Designing a minibinder against a YdhG-like domain-containing protein

Target sequence: MFTKKGDAAVLAKLRAMPAPYDGIGERLHAIIRENAPGLEPVVRWGLPFYVGGGEDVCYIKPGDTYVAFGFGETVNPAFEEGASMHPIVWNVTALDAETEARIAALVAKAVA

Starting binder, 82 residues: SAKRLIRRLIRTYKDLKRRGIASPEVLDSYRNQIVYLVRKNFPEFAPPDDDDDADPNAADEKLFQQIIGDDGGNSEVAKLLA

Here is the predicted structure of the unmutated complex.
């Protein structure tokens, strides 16, 4: 019986990506857990999701040439009515300290 | 509403693609969010959640083509979101 909940289930999906995206995925998972520890990691539609209060807060979409990182519709603070462009998903190809700090801040804001 | 948000995102995607000014990465970001919102808000058009061994990239691409109407234009989800 396979569980769809918990760190192990999510990490199994992330580790299946080819290098270096497996490591990027694992680091994104750690950032989310450290900055939003109350979210429940689950696998849904083959994807890691992080759920709180019955809502999808953020998710990771594994890929071959990038790792997609996005927020649920209720917590995407950059969506502005009437804007000609809407920030919706980030395609992560590498992580440096600045990028990690930006993601940590977004995750913390999404759960505040 | 979710329907209105999804329609706006589809319109923006199609405009950016038509104008040729968005990178493939930007277009992929719109695709990923559109597919996510459709799966969440209109699950009748998405594969069952209990098949977690499916290839999510292939499934997302198939659903996306149905959403935007590029697969012949007759899908029920494309009609709903038109």
């Amino acid at each position: 019986m396979f569980t769809k909940k918990g760190d192990a289930a999510v990490l199994a999906k992330l580790r299946a990506m080819p290098a270096p995206y497996d490591g990027i995925g694992e680091r994104l998972h750690a950032i989310i857990r450290e900055n939003a520890p109350g979210l429940e990691p689950v696998v849904r539609w083959g994807l890691p999701f992080y759920v709180g209060g019955g809502e999808d807060v953020c998710y990771i979409k594994p890929g071959d040439t990038y790792v997609a990182f996005g927020f649920g519709e209720t917590v995407n603070p950059a969506f502005e009515e009437g804007a000609s462009m809407h920030p919706i998903v980030w395609n992560v190809t590498a992580l440096d300290a600045e990028t990690e700090a930006r993601i940590a801040a977004l995750v913390a804001k999404a759960v505040a | 509403s979710a329907k209105r948000l999804i329609r706006r995102l589809i319109r923006t995607y199609k405009d950016l693609k038509r104008r040729g000014i968005a990178s493939p990465e930007v277009l992929d970001s719109y695709r990923n969010q559109i597919v996510y919102l459709v799966r969440k808000n209109f699950p009748e058009f998405a594969p069952p959640d209990d098949d977690d061994d499916a290839d999510p990239n292939a499934a997302d691409e198939k659903l996306f083509q149905q959403i935007i109407g590029d697969d012949g234009g007759n899908s029920e989800v494309a009609k709903l979101l038109a």

The starting binder laid helix 2 across the target's strands near Y59, K61, I88 and V89, while the following loop and helix 3 reached target W45, L47 and P62. All structures and binding outcomes here were computed, not measured. In each round a script made replacements in the parent, the best design so far, and they were carried forward only if the variant was predicted to improve on it.

Round 1. All told, the S29L, N32Y, D52E variant was predicted to bind more weakly. In the parent, S29 on helix 2 hydrogen-bonded to the backbone of target V89, N32 hydrogen-bonded to target K61, and loop residue D52 rested against target K4. The variant could not be placed reliably. Leucine lacks serine's hydroxyl, and tyrosine may have crowded the strands.

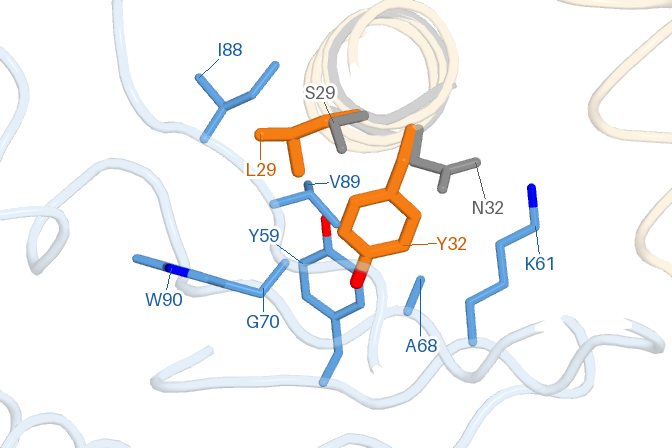
N32Y and S29L laid onto the parent's pose near target Y59, K61 and V89, with old side chains gray, new ones orange and target residues blue. Each close-up shows one of several predicted models, with close polar atoms joined by dashes; a bond that most other predictions lack is treated as absent in the text.

Round 2. With R8M and Q33D, predicted binding got worse. R8 on helix 1 had only grazed target F79 and H86, whereas Q33 on helix 2 hydrogen-bonded to target Y59 and lay against I88 and V89. No dependable complex emerged. Aspartate is shorter and charged, plausibly a poor match for those greasy neighbors.

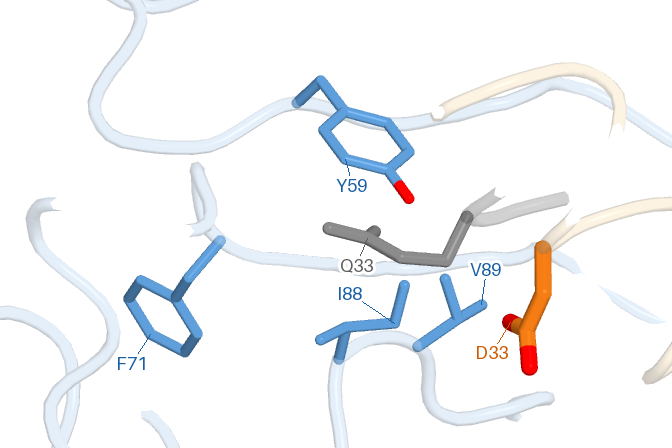
Q33D beside target Y59, F71, I88 and V89.

Round 3. Compared with the parent, R31A, R39Y and D52E came out worse in the prediction. Alanine removed a positive charge close to target K61, tyrosine replaced an arginine lying against target W45, and glutamate lengthened the side chain beside target K4. The first two looked chemically reasonable, but the pose was uncertain and the old contacts did not explain the loss.

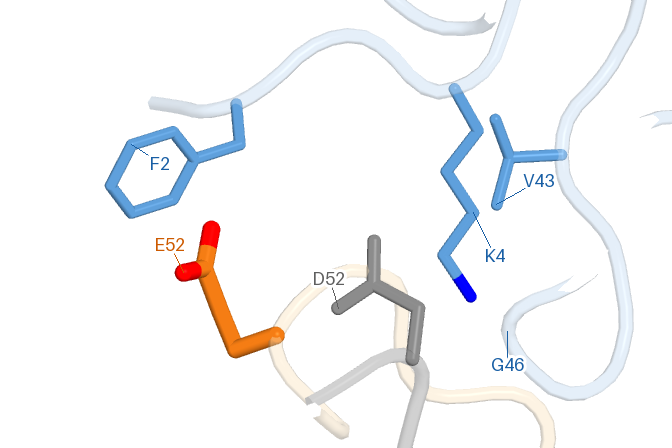
D52E laid onto the parent's pose near target F2 and K4.

Round 4. L5I, Y36K and D49Y made predicted binding weaker. L5 on helix 1 had merely brushed target E73. Y36 on helix 2 sat among target W45, F49, Y59 and G72 and hydrogen-bonded to D56, while the binder's D49 hydrogen-bonded to target K4 and W45. The variant had no trustworthy pose, perhaps because lysine cannot fill an aromatic pocket as a ring does.

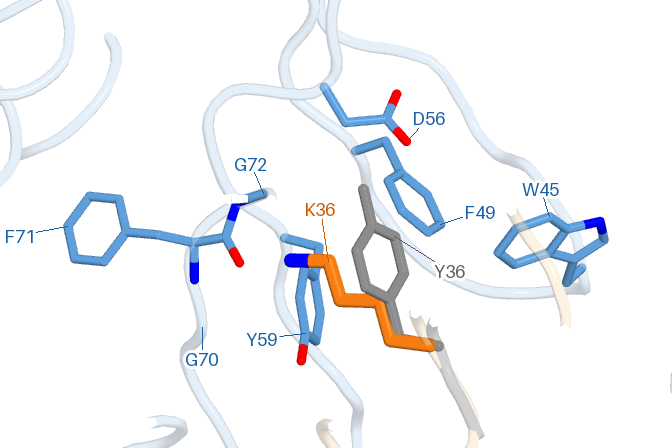
Y36K laid onto the parent's pose among target W45, F49, D56 and Y59.

Round 5. The D28I, N57Q variant was predicted to bind more weakly, and its placement was unresolved. D28 on helix 2 had hydrogen-bonded to target Y66, and N57 on helix 3 to the backbone of target P62. Isoleucine cannot supply the first bond, and the longer glutamine may have overshot the second.

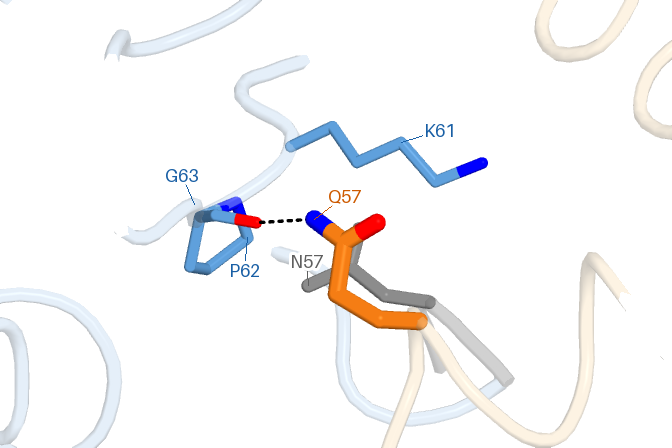
N57Q beside target K61, P62 and G63.

Round 6. For E25S, Y36F and D49R, computed binding got worse, with no reliable pose. E25 on helix 2 had bonded to target N91 through its backbone, which serine could also do. Phenylalanine kept the ring at 36 but dropped the hydroxyl that reached target D56, and arginine at 49 brought positive charge toward target K4. Either could have hurt.

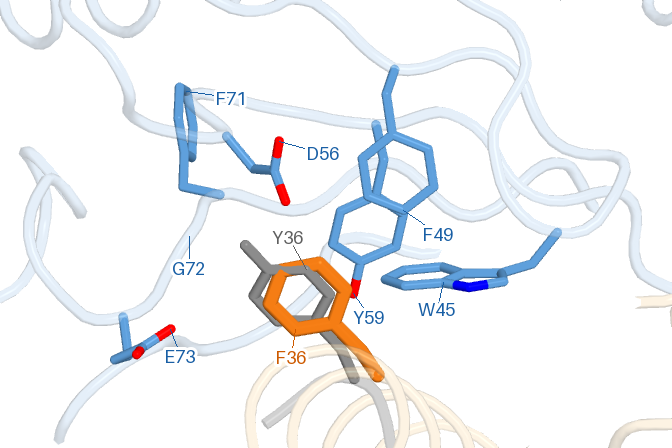
Y36F among target W45, F49, D56 and Y59.

Round 7. Against the parent, R8E, D28N and Q33E gave a worse prediction. The replacements reversed a charge near target F79, neutralized the partner of target Y66, and put an acid beside target I88 and V89. No convincing complex formed in the model. As in round 2, negative charge at 33 was a suspect, though not the only one.

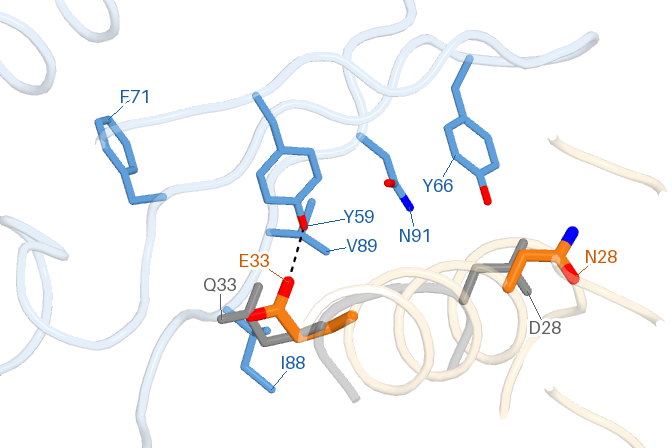
Q33E and D28N near target Y59, Y66, I88 and V89.

Round 8. On this prediction, L5Y and N32T made binding stronger. Y5 settled against target E73, which leucine had hardly reached. T32 gave up asparagine's hydrogen bond to target K61 and nestled against Y59 and V89, while the binder's Q33 gained a hydrogen bond to the backbone of target F71. A compact side chain at 32 may have let the helix seat better. Both replacements entered the parent.

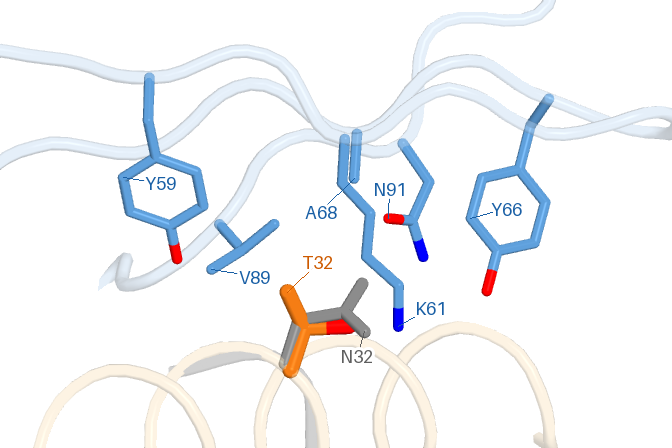
N32T beside target Y59, K61 and V89.

Round 9. All told, the Q33F, Y36I, N41R variant bound more weakly in the model. It removed the helix 2 side chains that hydrogen-bonded to target Y59 and F71 (Q33), D56 (Y36) and E73 (N41). Arginine might have paired with E73, but no credible pose showed this. Losing both polar anchors and the ring at 36 probably outweighed any added hydrophobicity.

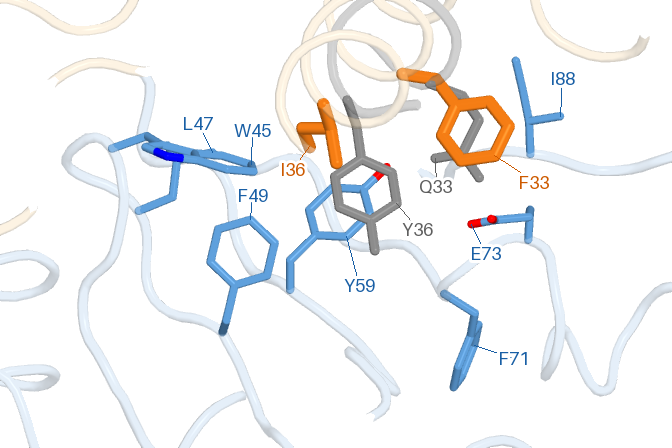
Y36I and Q33F near target W45, F49, Y59 and I88.

Round 10. With R39E and N57V, predicted binding got far worse, and the binder could not be located with confidence. R39 had lain against the ring of target W45, a surface that generally suits cations better than acids. Valine has no side-chain donor to replace the bond from N57 to the backbone of target P62.

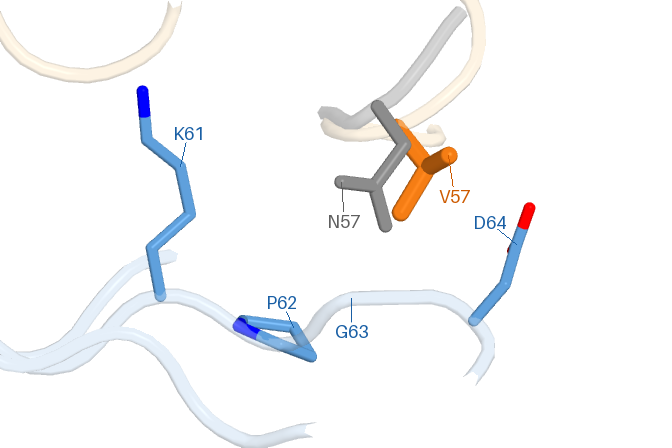
N57V beside target K61, P62 and G63.

Round 11. D28L, Y36V and K40N came out far worse than the parent in the prediction. They removed the groups responsible for a hydrogen bond to target Y66, the filling of the pocket by target W45, and a salt bridge to target E55. The new arrangement was uncertain, but valine would presumably leave much of that pocket empty.

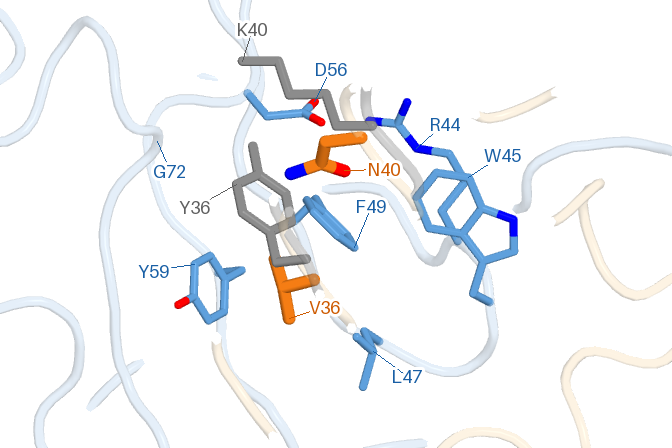
Y36V and K40N near target W45, F49, D56 and Y59.

Round 12. E25L and Q33R made predicted binding stronger. L25 kept the backbone bond to target N91 and added nonpolar contact with target Y66. R33 lost the bond to target Y59 but held the one to the F71 backbone, its long stem lying along I88 and V89. The binder's T32 left target Y59 and bonded to K61, and its Y36 gained contact and a hydrogen bond with target E73. Both replacements joined the parent, their separate contributions unknown.

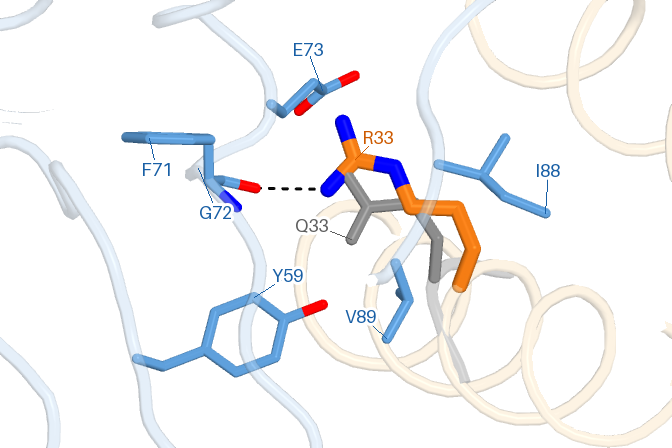
Q33R among target Y59, F71, E73, I88 and V89.

Round 13. The Y30W, R39Y, K40Y variant was predicted to bind more weakly. W30 still touched target I88, and Y39 still touched target W45. Y40 leaned on target E73 in place of lysine's salt bridge, which in this parent went to target D56, and T32 lost its bond to target K61. The extra rings apparently did not repay the lost polar contacts.

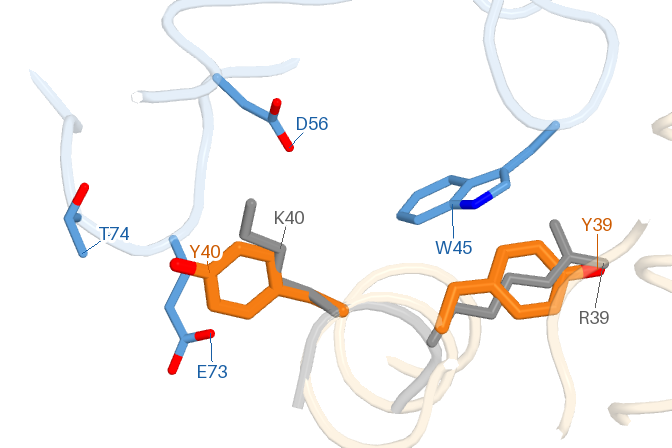
K40Y and R39Y near target W45, D56 and E73.

Round 14. For K40D and P47R, computed binding got far worse, leaving no dependable pose. Aspartate put a negative charge where lysine had paired with target D56, so repulsion was likely. Arginine replaced a loop proline that rested on target W45 and may also have held the loop in shape.

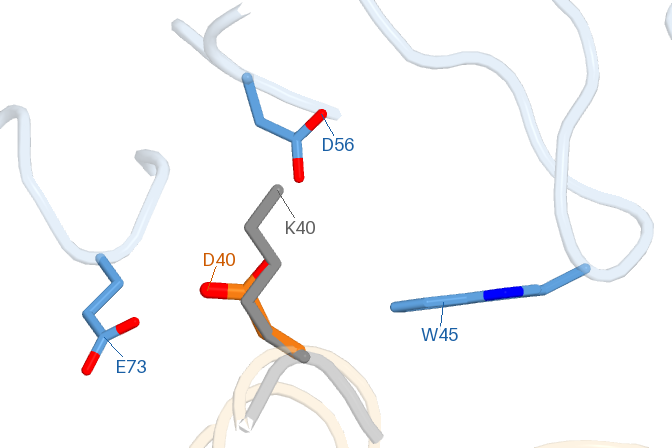
K40D laid onto the parent's pose near target W45, D56 and E73.

Round 15. Relative to the parent, R33E and D49P were predicted to be worse. E33 stayed against target I88 and V89 but bonded to Y59 instead of the F71 backbone, whose carbonyl needs a donor that glutamate lacks. The contacts that T32 and Y36 had gained in round 12 disappeared, suggesting that they depended on arginine. D49 by now only skimmed target T3, and proline made no lasting contact.

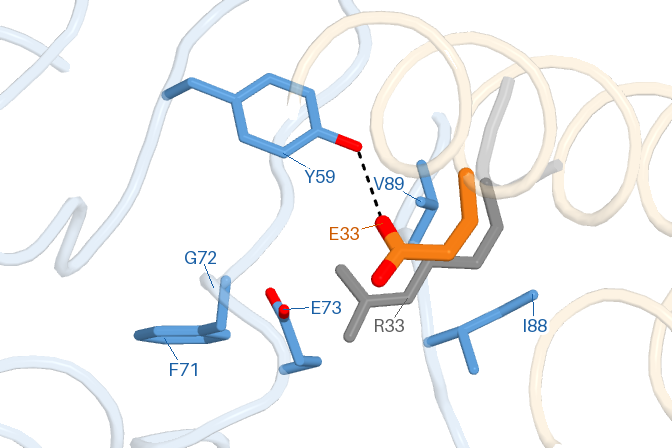
R33E among target Y59, F71, I88 and V89.

Round 16. On this prediction, L25K and D49N made binding much weaker. K25 kept the backbone bond to target N91 but lost contact with Y66, and the binder's S29 lost its bond to target V89. N49 gained a hydrogen bond to target T3 and contact with R44. The loss at Y66 may have mattered, but the contacts did not account for so large a drop.

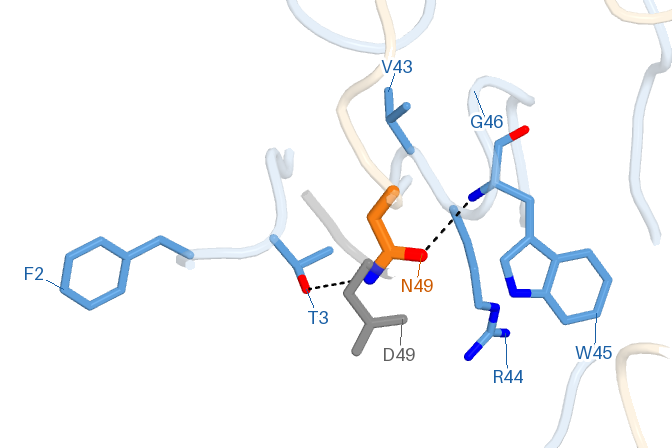
D49N near target T3, R44 and W45.

Round 17. All told, the R33G, P47A variant was predicted to bind far more weakly. A47 preserved the contact with target W45, but G33 lost the bond to target F71 and scarcely reached I88 or V89. The binder's S29 also let go of target I88, V89 and N91. New contacts from L9, K40 and N57 evidently did not compensate, and glycine probably both left a gap and loosened the helix.

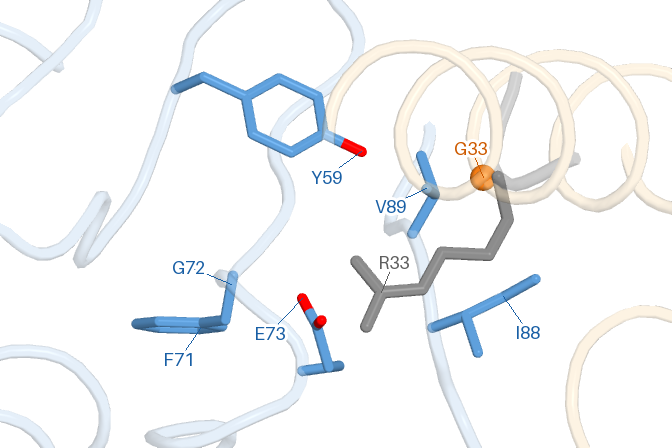
R33G near target Y59, F71, I88 and V89.

Round 18. With T12M, R39F and D49S, predicted binding got far better. T12 on helix 1 had made no consistent contact, whereas M12 reached target F79 and H86. The binder's Y5 now lay against target A78 and F79, and its R8 bonded to the F79 backbone. F39 kept the contact with target W45, S49 had no regular partner, and S29 lost its hydrogen bonds, which thus seemed dispensable. Engaging helix 1 was the likeliest source of the gain, though no replacement was tested alone. All three were kept.

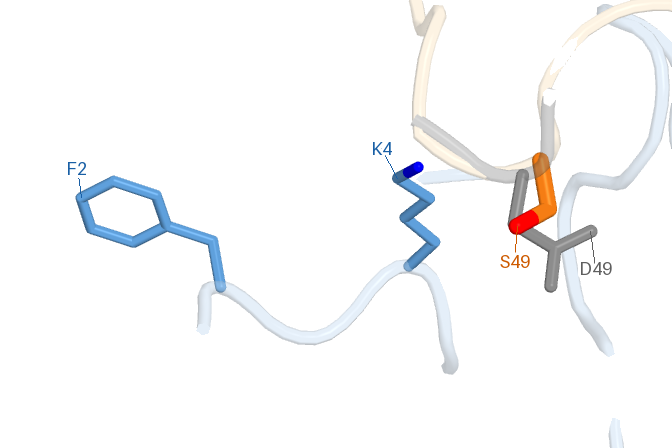
D49S near target F2 and K4.

The round 18 design was the best overall, with a confidently modelled interface and far better predicted binding than the start. It carried L5Y, T12M, E25L, N32T, Q33R, R39F and D49S.

Final sequence: SAKRYIRRLIRMYKDLKRRGIASPLVLDSYRTRIVYLVFKNFPEFAPPSDDDDADPNAADEKLFQQIIGDDGGNSEVAKLLA

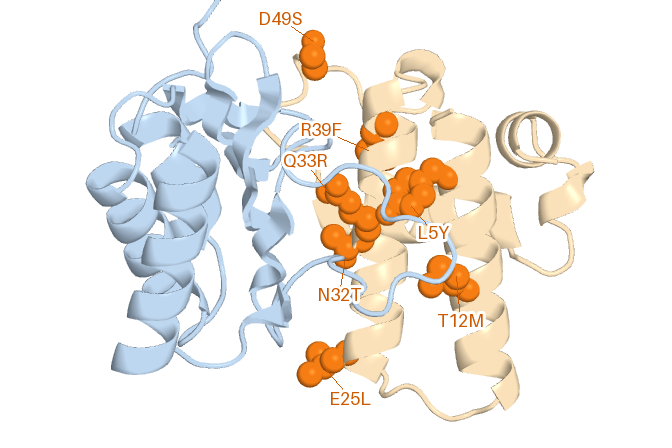
The final complex, with the target pale blue, the binder pale orange and side chains that differ from the start as orange spheres.

Because replacements always came in groups, the preferences at single positions remain inferences. The predictions favored a binder anchored by helix 2, with tyrosine at 36 filling the pocket of target W45, F49 and Y59 and bonding to D56. They favored a long hydrogen-bond donor at 33, running over target I88 and V89 to the F71 backbone, a compact threonine at 32 beside target K61, and leucine at 25 against target Y66. On helix 1, Y5, L9 and M12 supplied nonpolar cover for target F79. The binder's F39 and P47 lay against target W45, while its D28, N41, N57 and D60 provided polar partners for target Y66, E73, P62 and K61, respectively.

The predictions disfavored every variant that replaced the binder's Y36, D28, K40 or N57, along with those carrying an acid, phenylalanine or glycine at 33. Acids at 39 or 40 were also best avoided, and extra rings at 30 and 40 brought no predicted benefit.